# Antibody Fv variants against a Chloroflexota DUF1330 protein

The starting design was an antibody Fv modelled against a DUF1330 domain-containing protein from Chloroflexota, with the heavy chain supplying most of the contact.

Target sequence: MPVYSISSIDVKDWEAYQKYMKLVPSVIKKFGGKYLVRGGEILSDSTSWKPKRVVILEFPTIKDMNNFRDSEDYKPVAEIRLKASESESFVVQGIN

Starting design: VH: QVQLVQSGAEVKKPGSSVKVSCKASGYTRSTYAISWVRQAPGQGLEYLGYIIPYYVYTNYNEKFKGRVTITADKSTSTAYMELSSLRSEDTAVYYCARGNPDGYGGQSLQVWGQGTMVTVSS VL: DVVMTQSPLSLPVTLGQPASISCRSSQSLVDVLDDTYLNWFQQRPGQSPRRLIYKGSNRDSGVPDRFSGSGSGTDFTLKISRVEAEDVGVYYCMQNFESLPTFGQGTKLEIK

A model of the two together, with the target as the first chain:
């Protein structure tokens, strides 16, 4: 069953975050992930929490997503993101 | 949809400065970059730089080393480009443009202002 | 800086005939996700530029299907399958792979 990570990222250090954006795609791809949304234009917003930069990732399974998150490849890249931004995210199971 | 409306034409003397405004109307967000591009008469397009108003982050073309300053006022959805120490070679139409957040991190320049003619003559 | 080189710089075309414009970049514009960071713009006489193509081959809303973009790596092409009178203008390629975009020199399309 595919799973989806839905994130709103409030970037604090844009220059550092750009480095993260260049490094992370190869790690995501290695673990079978793909972008469905990568900072796309927000076309309407009726929320009270007002998302900032929205990223939606798809992984083939929850195991693949966990392997990505916990990987040695991701650790140094994740440190850049954590220092450069604040994010809120959740993971949901897809219908197929 | 967003529309970009720029300030009117200006005539300037060499050595002075010009400040061009670009007001966004319609649906827009301060996290979207506003870019500035110029075009000298009969010439091609030249990218000057951009601002992301929410982050107060700017990035400039090195060619203009210290002469260009891009700012924004989030409360009025207006970006400004100021070019100092004007020369006759700075005579051009100055455009603002908004990049569509297309997921690449780059500026795709989907929406353009009408342009502002700046003439520098002695 | 990424250098964008267009050819031809001047393109006279007969109405109803195809036109082809080439753009070459000094480095690859394709990332590890196979996304292409190339755009095409049209500037009609006296008007602001208008984006025609993004991501190398995707037409913007309202762009006629006679316009198509193709190419890979460093070599890209804009094609007009049947040139119409309204297509007169200057066409620019632009890379947005690096943090600052750069434009090609432009190709002036004229009806002969």
């Amino acid at each position: 069953m595919p799973v989806y990570s839905i994130s709103s990222i409030d970037v604090k250090d844009w220059e550092a975050y750009q480095k993260y954006m260049k490094l992370v795609p190869s790690v995501i791809k290695k673990f079978g992930g793909k972008y469905l949304v990568r900072g796309g234009e927000i076309l309407s917003d009726s929320t009270s929490w007002k998302p900032k930069r929205v990223v939606i990732l798809e992984f083939p399974t929850i195991k693949d997503m966990n392997n990505f998150r916990d990987s040695e490849d991701y650790k140094p890249v994740a440190e850049i993101r954590l220092k450069a931004s604040e994010s809120e995210s959740f993971v949901v199971q897809g219908i197929n | 949809q967003v529309q970009l409306v720029q300030s009117g034409a200006e005539v300037k003397k060499p050595g002075s400065s010009v400040k061009v405004s670009c007001k966004a109307s319609g649906y827009t967000r301060s996290t979207y970059a506003i870019s500035w591009v110029r075009q000298a008469p009969g010439q091609g397009l030249e990218y000057l730089g951009y601002i992301i108003p929410y982050y107060v982050y700017t990035n400039y073309n090195e060619k203009f080393k210290g002469r260009v300053t891009i700012t924004a006022d989030k409360s009025t959805s207006t970006a400004y480009m100021e070019l100092s120490s004007l020369r006759s070679e700075d005579t051009a139409v100055y455009y603002c443009a908004r990049g569509n957040p297309d997921g690449y991190g780059g500026q795709s320049l989907q929406v353009w202002g009408q342009g502002t003619m700046v003439t520098v003559s002695s | 800086d990424v250098v964008m080189t267009q050819s031809p710089l001047s393109l006279p075309v007969t109405l109803g005939q195809p036109a082809s414009i080439s753009c070459r970049s000094s480095q690859s514009l394709v990332d590890v996700l196979d996304d292409t960071y190339l755009n095409w713009f049209q500037q009609r006489p006296g008007q602001s530029p208008r984006r025609l193509i993004y991501k190398g081959s995707n037409r913007d809303s309202g762009v006629p299907d006679r316009f198509s973009g193709s190419g890979s790596g460093t070599d890209f092409t804009l094609k007009i399958s049947r040139v119409e009178a309204e297509d007169v203008g200057v066409y620019y390629c632009m890379q947005n792979f690096e943090s600052l975009p750069t434009f090609g020199q432009g190709t002036k399309l004229e009806i002969k």

Numbering runs sequentially along each chain, without an antibody numbering scheme. Heavy CDR-H1 and CDR-H3 lay along the target loop from Gly40 to Asp45, while CDR-H2 gathered around target Trp14. Light CDR-L1 rested on the target helix bearing Pro25, Ser26 and Lys29. All structures and outcomes here were computed from predicted interfaces, and none was measured.

1. The first design changed heavy tyrosine 55 to lysine, replacing a CDR-H2 ring that lay against target Val11 and Trp14. Computed binding fell sharply, and the starting design remained the current lead. The variant could not be placed reliably on the target. A flexible, charged chain was probably a poor substitute for a ring on this nonpolar patch.

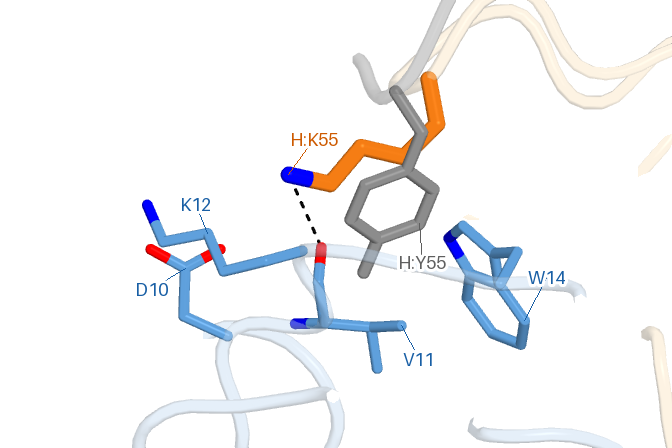
Heavy tyrosine 55 to lysine, with the old side chain gray, the new one orange, and target Asp10, Val11, Lys12 and Trp14 blue. Dashes in these pictures mark polar contacts in a single prediction; a bond that most other predictions lack is treated as absent in the text.

2. Heavy asparagine 100 to valine altered a CDR-H3 residue that only grazed target Glu41. Computed binding went up, and this design became the current lead. Valine settled against target Gly40 and Glu41, suggesting that a compact side chain branched near the backbone fitted this loop better.

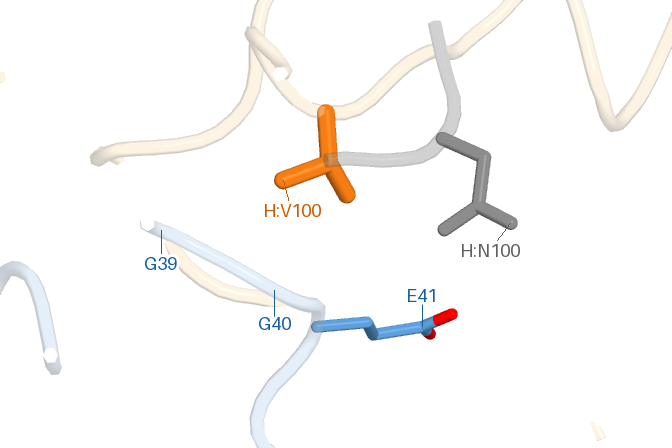
Heavy asparagine 100 to valine, beside target Gly39, Gly40 and Glu41.

3. Next door, heavy proline 101 to serine replaced a residue in faint contact with target Arg38 and Gly39. The result was a large drop in computed binding, and proline stayed. No dependable binding position emerged. Such light contacts hardly explained the loss, so proline's rigidity may have held CDR-H3 in shape.

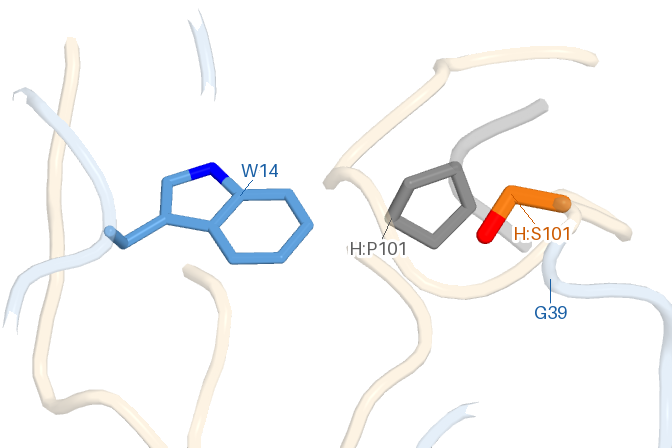
Heavy proline 101 to serine, laid onto the earlier pose, with target Trp14 and Gly39.

4. In CDR-L1, light aspartate 31 to tryptophan enlarged a residue that just reached target Arg38. Computed binding went far down, and the change was discarded. The antibody sat differently, with the tryptophan against target Leu23. The original arrangement may have had no room for so large a ring.

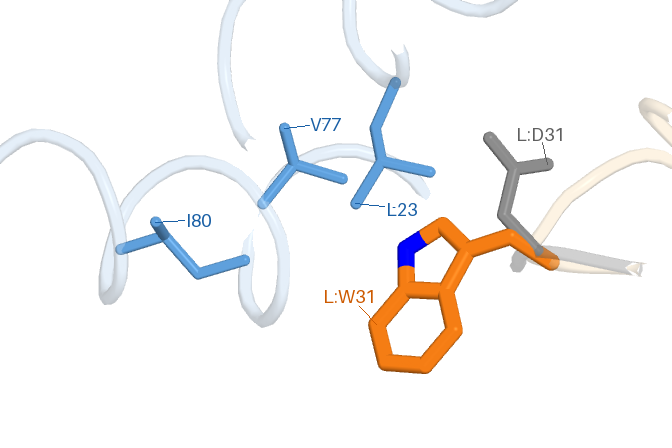
Light aspartate 31 to tryptophan, with the old binder laid onto the new pose near target Leu23, Val77 and Ile80.

5. Light valine 32 to glycine removed a side chain resting on target Pro25 and Ser26, at a position whose backbone hydrogen-bonded to target Lys29. Computed binding dropped steeply, so valine was kept. The prediction gave no trustworthy placement. Glycine probably both gave up nonpolar contact with the helix and loosened CDR-L1.

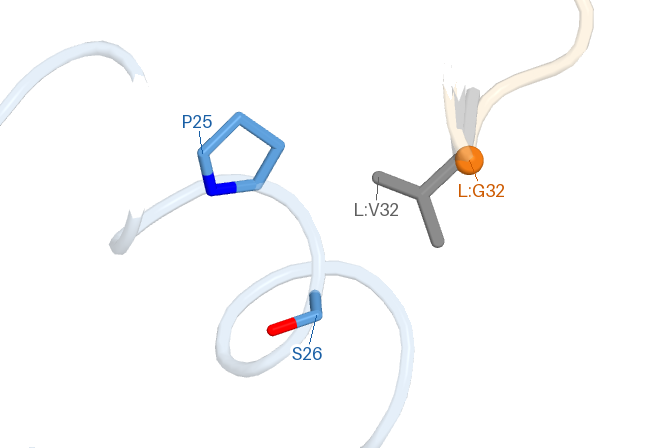
Light valine 32 to glycine, laid onto the earlier pose, with target Pro25 and Ser26.

6. Heavy arginine 29 to phenylalanine replaced a CDR-H1 residue that leaned on target Ile42, formed a salt bridge with Asp45 and hydrogen-bonded to the Pro51 backbone. Computed binding went down, leaving the current lead in place. The ring found no lasting contact, and the antibody shifted. Heavy Tyr104 met target Arg38, but heavy Tyr27, Tyr32 and Tyr54 lost contacts with target Leu43, Ile42 and Lys52, respectively. Arginine's polar bonds had likely anchored this edge.

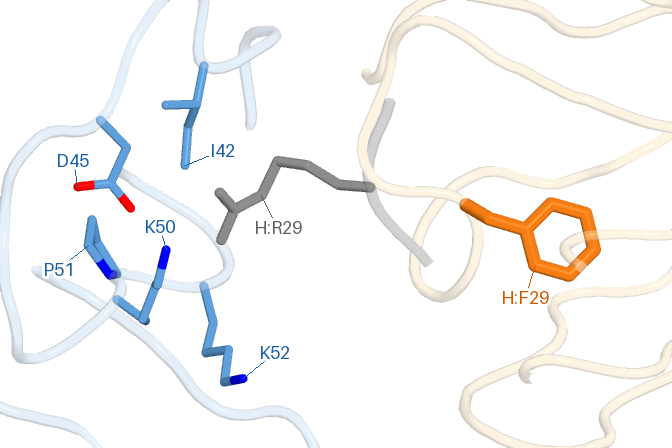
Heavy arginine 29 to phenylalanine, with target Ile42, Asp45, Lys50, Pro51 and Lys52.

7. Heavy aspartate 102 to alanine took the charge from a CDR-H3 residue that brushed target Arg38. Computed binding held about level, and the change was not carried forward. Alanine had no consistent partner, so the aspartate's attraction to Arg38 had apparently contributed little.

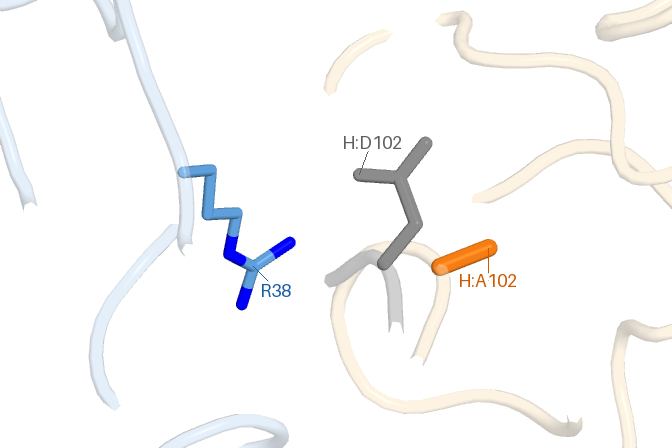
Heavy aspartate 102 to alanine, near target Arg38.

8. In CDR-H2, heavy tyrosine 54 to glutamate replaced a ring that hydrogen-bonded to target Asp10 and lay against Lys52. Computed binding rose, making this the current lead, with heavy Val100 retained. Glutamate only skimmed target Lys52. Attraction between their opposite charges may have helped, though that slim contact did not fully explain the gain.

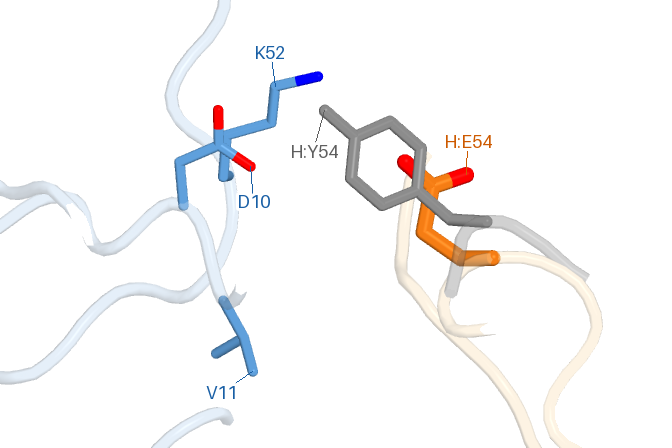
Heavy tyrosine 54 to glutamate, with target Asp10, Val11 and Lys52.

9. Heavy tyrosine 57 to phenylalanine removed the hydroxyl from a CDR-H2 ring lying on target Trp14 and Glu15. There was little difference in computed binding, and tyrosine stayed. Phenylalanine kept both contacts, which suggested that the ring did the work.

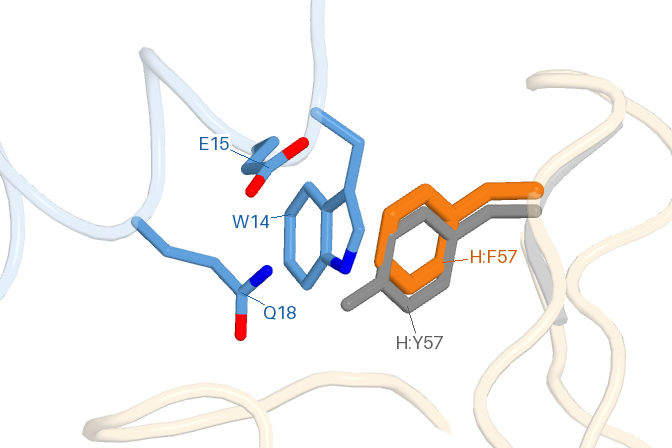
Heavy tyrosine 57 to phenylalanine, with target Trp14, Glu15 and Gln18.

10. Heavy tyrosine 57 to valine put a short, branched side chain in place of that same ring over target Trp14 and Glu15. Computed binding declined, and the design was set aside. Valine still touched Trp14 but lost Glu15, probably for lack of reach. A new hydrogen bond from the heavy Tyr104 backbone to target Gln18 did not compensate.

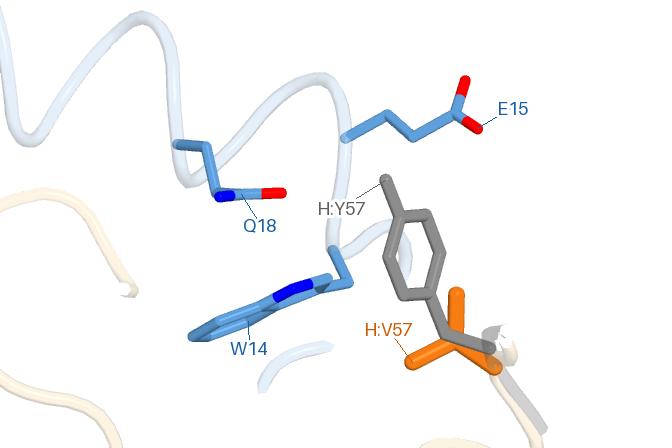
Heavy tyrosine 57 to valine, with target Trp14, Glu15 and Gln18.

11. Heavy isoleucine 52 to leucine moved the branch point of another CDR-H2 side chain touching target Trp14. This lowered computed binding, so isoleucine remained. Leucine also touched Trp14, and the contacts left the loss unexplained. The precise fit against the ring may have mattered.

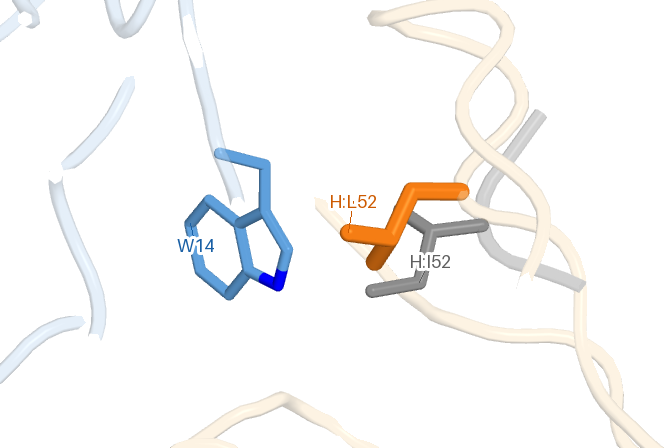
Heavy isoleucine 52 to leucine, beside target Trp14.

12. Heavy arginine 29 to phenylalanine came up again, now alongside heavy Glu54. Here arginine lay against target Ile42, Asp45 and Lys50, with a salt bridge to Asp45 and hydrogen bonds to the Lys50 and Pro51 backbones. Computed binding fell, and the current lead stood. Phenylalanine held no steady contact, and heavy Tyr27 lost target Leu43. The likely cause was that a nonpolar ring could supply none of arginine's polar bonds.

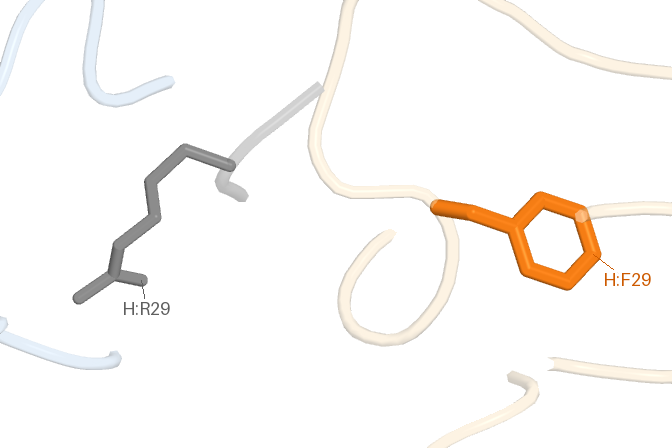
Heavy arginine 29 to phenylalanine, with the old binder laid onto the new pose and no target residue close enough to draw.

13. Heavy valine 100 to threonine introduced a hydroxyl into a side chain resting on target Glu41. Computed binding was essentially unchanged, and valine was retained. Threonine touched target Gly39 and Glu41 only lightly. The heavy Gly103 backbone gained a hydrogen bond to target Arg38, and heavy Tyr104 met target Met21. Meanwhile, heavy Tyr27 left target Leu43, and heavy Arg98 lost its salt bridge to target Glu41. These shifts may have cancelled out, with the shared branched shape mattering more than polarity.

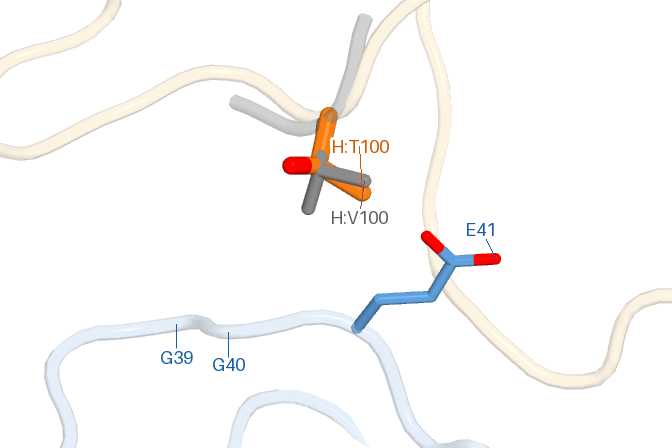
Heavy valine 100 to threonine, with target Gly39, Gly40 and Glu41.

14. Light serine 99 to aspartate added a charge at a CDR-L3 position with no regular target contact. Computed binding increased, and the change joined heavy Val100 and Glu54 in the current lead. Aspartate hydrogen-bonded to target Gln18, plausibly because its carboxylate reached an amide that serine could not. Heavy Tyr50 also gained a hydrogen bond to target Trp14, and heavy Val100 closed onto target Gly40.

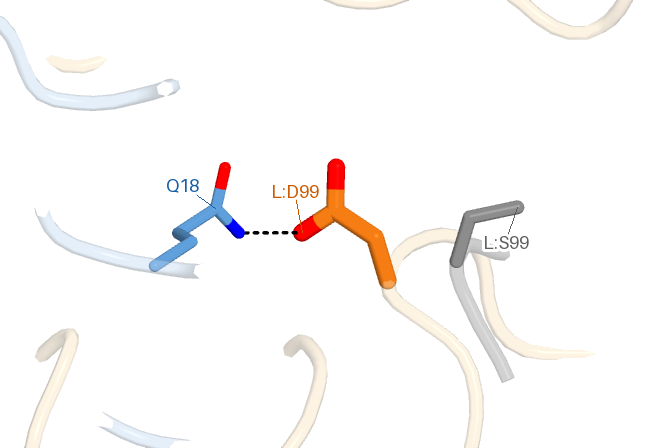
Light serine 99 to aspartate, near target Gln18.

15. Heavy arginine 29 to asparagine shortened a residue that paired with target Asp45 and touched Ile42 and the like-charged Lys50. Computed binding went down, and arginine stayed. Asparagine hydrogen-bonded to the target Lys52 backbone, and heavy Tyr32 picked up target Glu41 and the Ile42 backbone. Those gains apparently could not offset losing the salt bridge and heavy Tyr27's hold on target Leu43, Ser44 and Asp45.

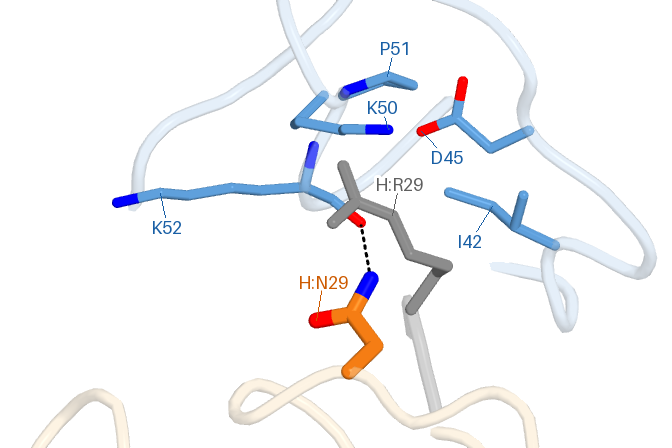
Heavy arginine 29 to asparagine, with target Ile42, Asp45, Lys50, Pro51 and Lys52.

16. Heavy arginine 29 to leucine placed a nonpolar side chain where arginine had met target Ile42, Asp45 and Lys50. A fall in computed binding left the current lead unchanged. Leucine found no stable partner, and heavy Tyr27 lost the same contacts, although heavy Tyr32 gained target Glu41. The position seemed to need arginine's reach and charge.

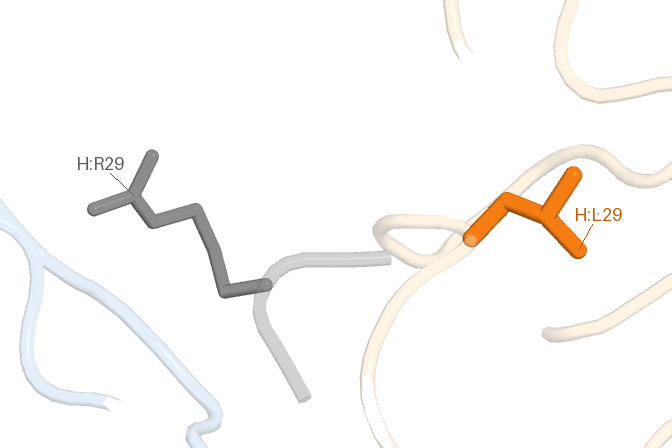
Heavy arginine 29 to leucine, with the old binder laid onto the new pose and no target residue close enough to draw.

17. Heavy glutamate 54 to leucine neutralized a residue that by now formed a salt bridge with target Lys52 while sitting near the like-charged Asp10. Computed binding decreased, and glutamate was kept. Leucine scarcely reached Lys52, suggesting that the salt bridge had outweighed any repulsion from Asp10.

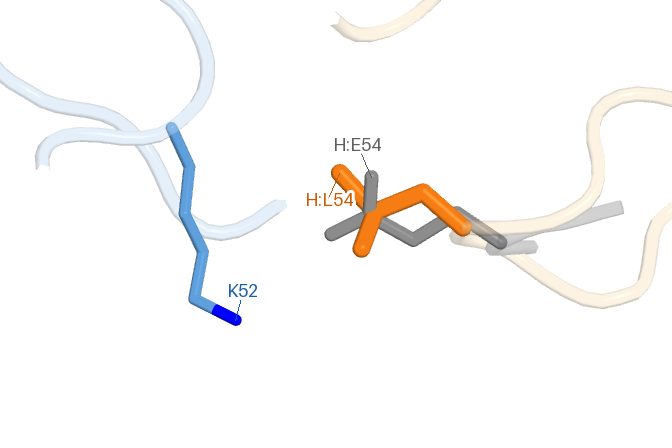
Heavy glutamate 54 to leucine, near target Lys52.

Design 14 was the best overall, combining heavy asparagine 100 to valine, heavy tyrosine 54 to glutamate and light serine 99 to aspartate. Its computed binding was far above that of the start, and its interface was predicted with moderate confidence.

Final design: VH: QVQLVQSGAEVKKPGSSVKVSCKASGYTRSTYAISWVRQAPGQGLEYLGYIIPEYVYTNYNEKFKGRVTITADKSTSTAYMELSSLRSEDTAVYYCARGVPDGYGGQSLQVWGQGTMVTVSS VL: DVVMTQSPLSLPVTLGQPASISCRSSQSLVDVLDDTYLNWFQQRPGQSPRRLIYKGSNRDSGVPDRFSGSGSGTDFTLKISRVEAEDVGVYYCMQNFEDLPTFGQGTKLEIK

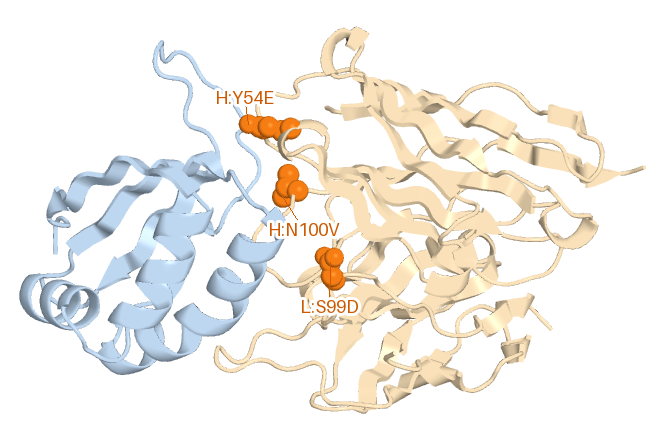
The whole final complex, with the target pale blue, the binder pale orange and the side chains that differ from the start as orange spheres.

Against this target, the predictions favor nonpolar contact around target Trp14, with tyrosine at heavy 55, isoleucine at heavy 52 and either tyrosine or phenylalanine at heavy 57. They also favor light Val32 against target Pro25 and Ser26. Along the target's Gly39 to Glu41 stretch, they prefer valine or threonine at heavy 100 followed by proline at 101, while heavy 102 tolerates alanine. The favored polar pairings are heavy Arg29 with target Asp45, heavy Glu54 with target Lys52, and light Asp99 with target Gln18. They argue against the uncharged replacements tried at heavy 29, and against leucine at heavy 52 or 54 and valine at heavy 57. The largest predicted losses came from lysine at heavy 55, serine at heavy 101, tryptophan at light 31 and glycine at light 32, making these the changes most worth avoiding.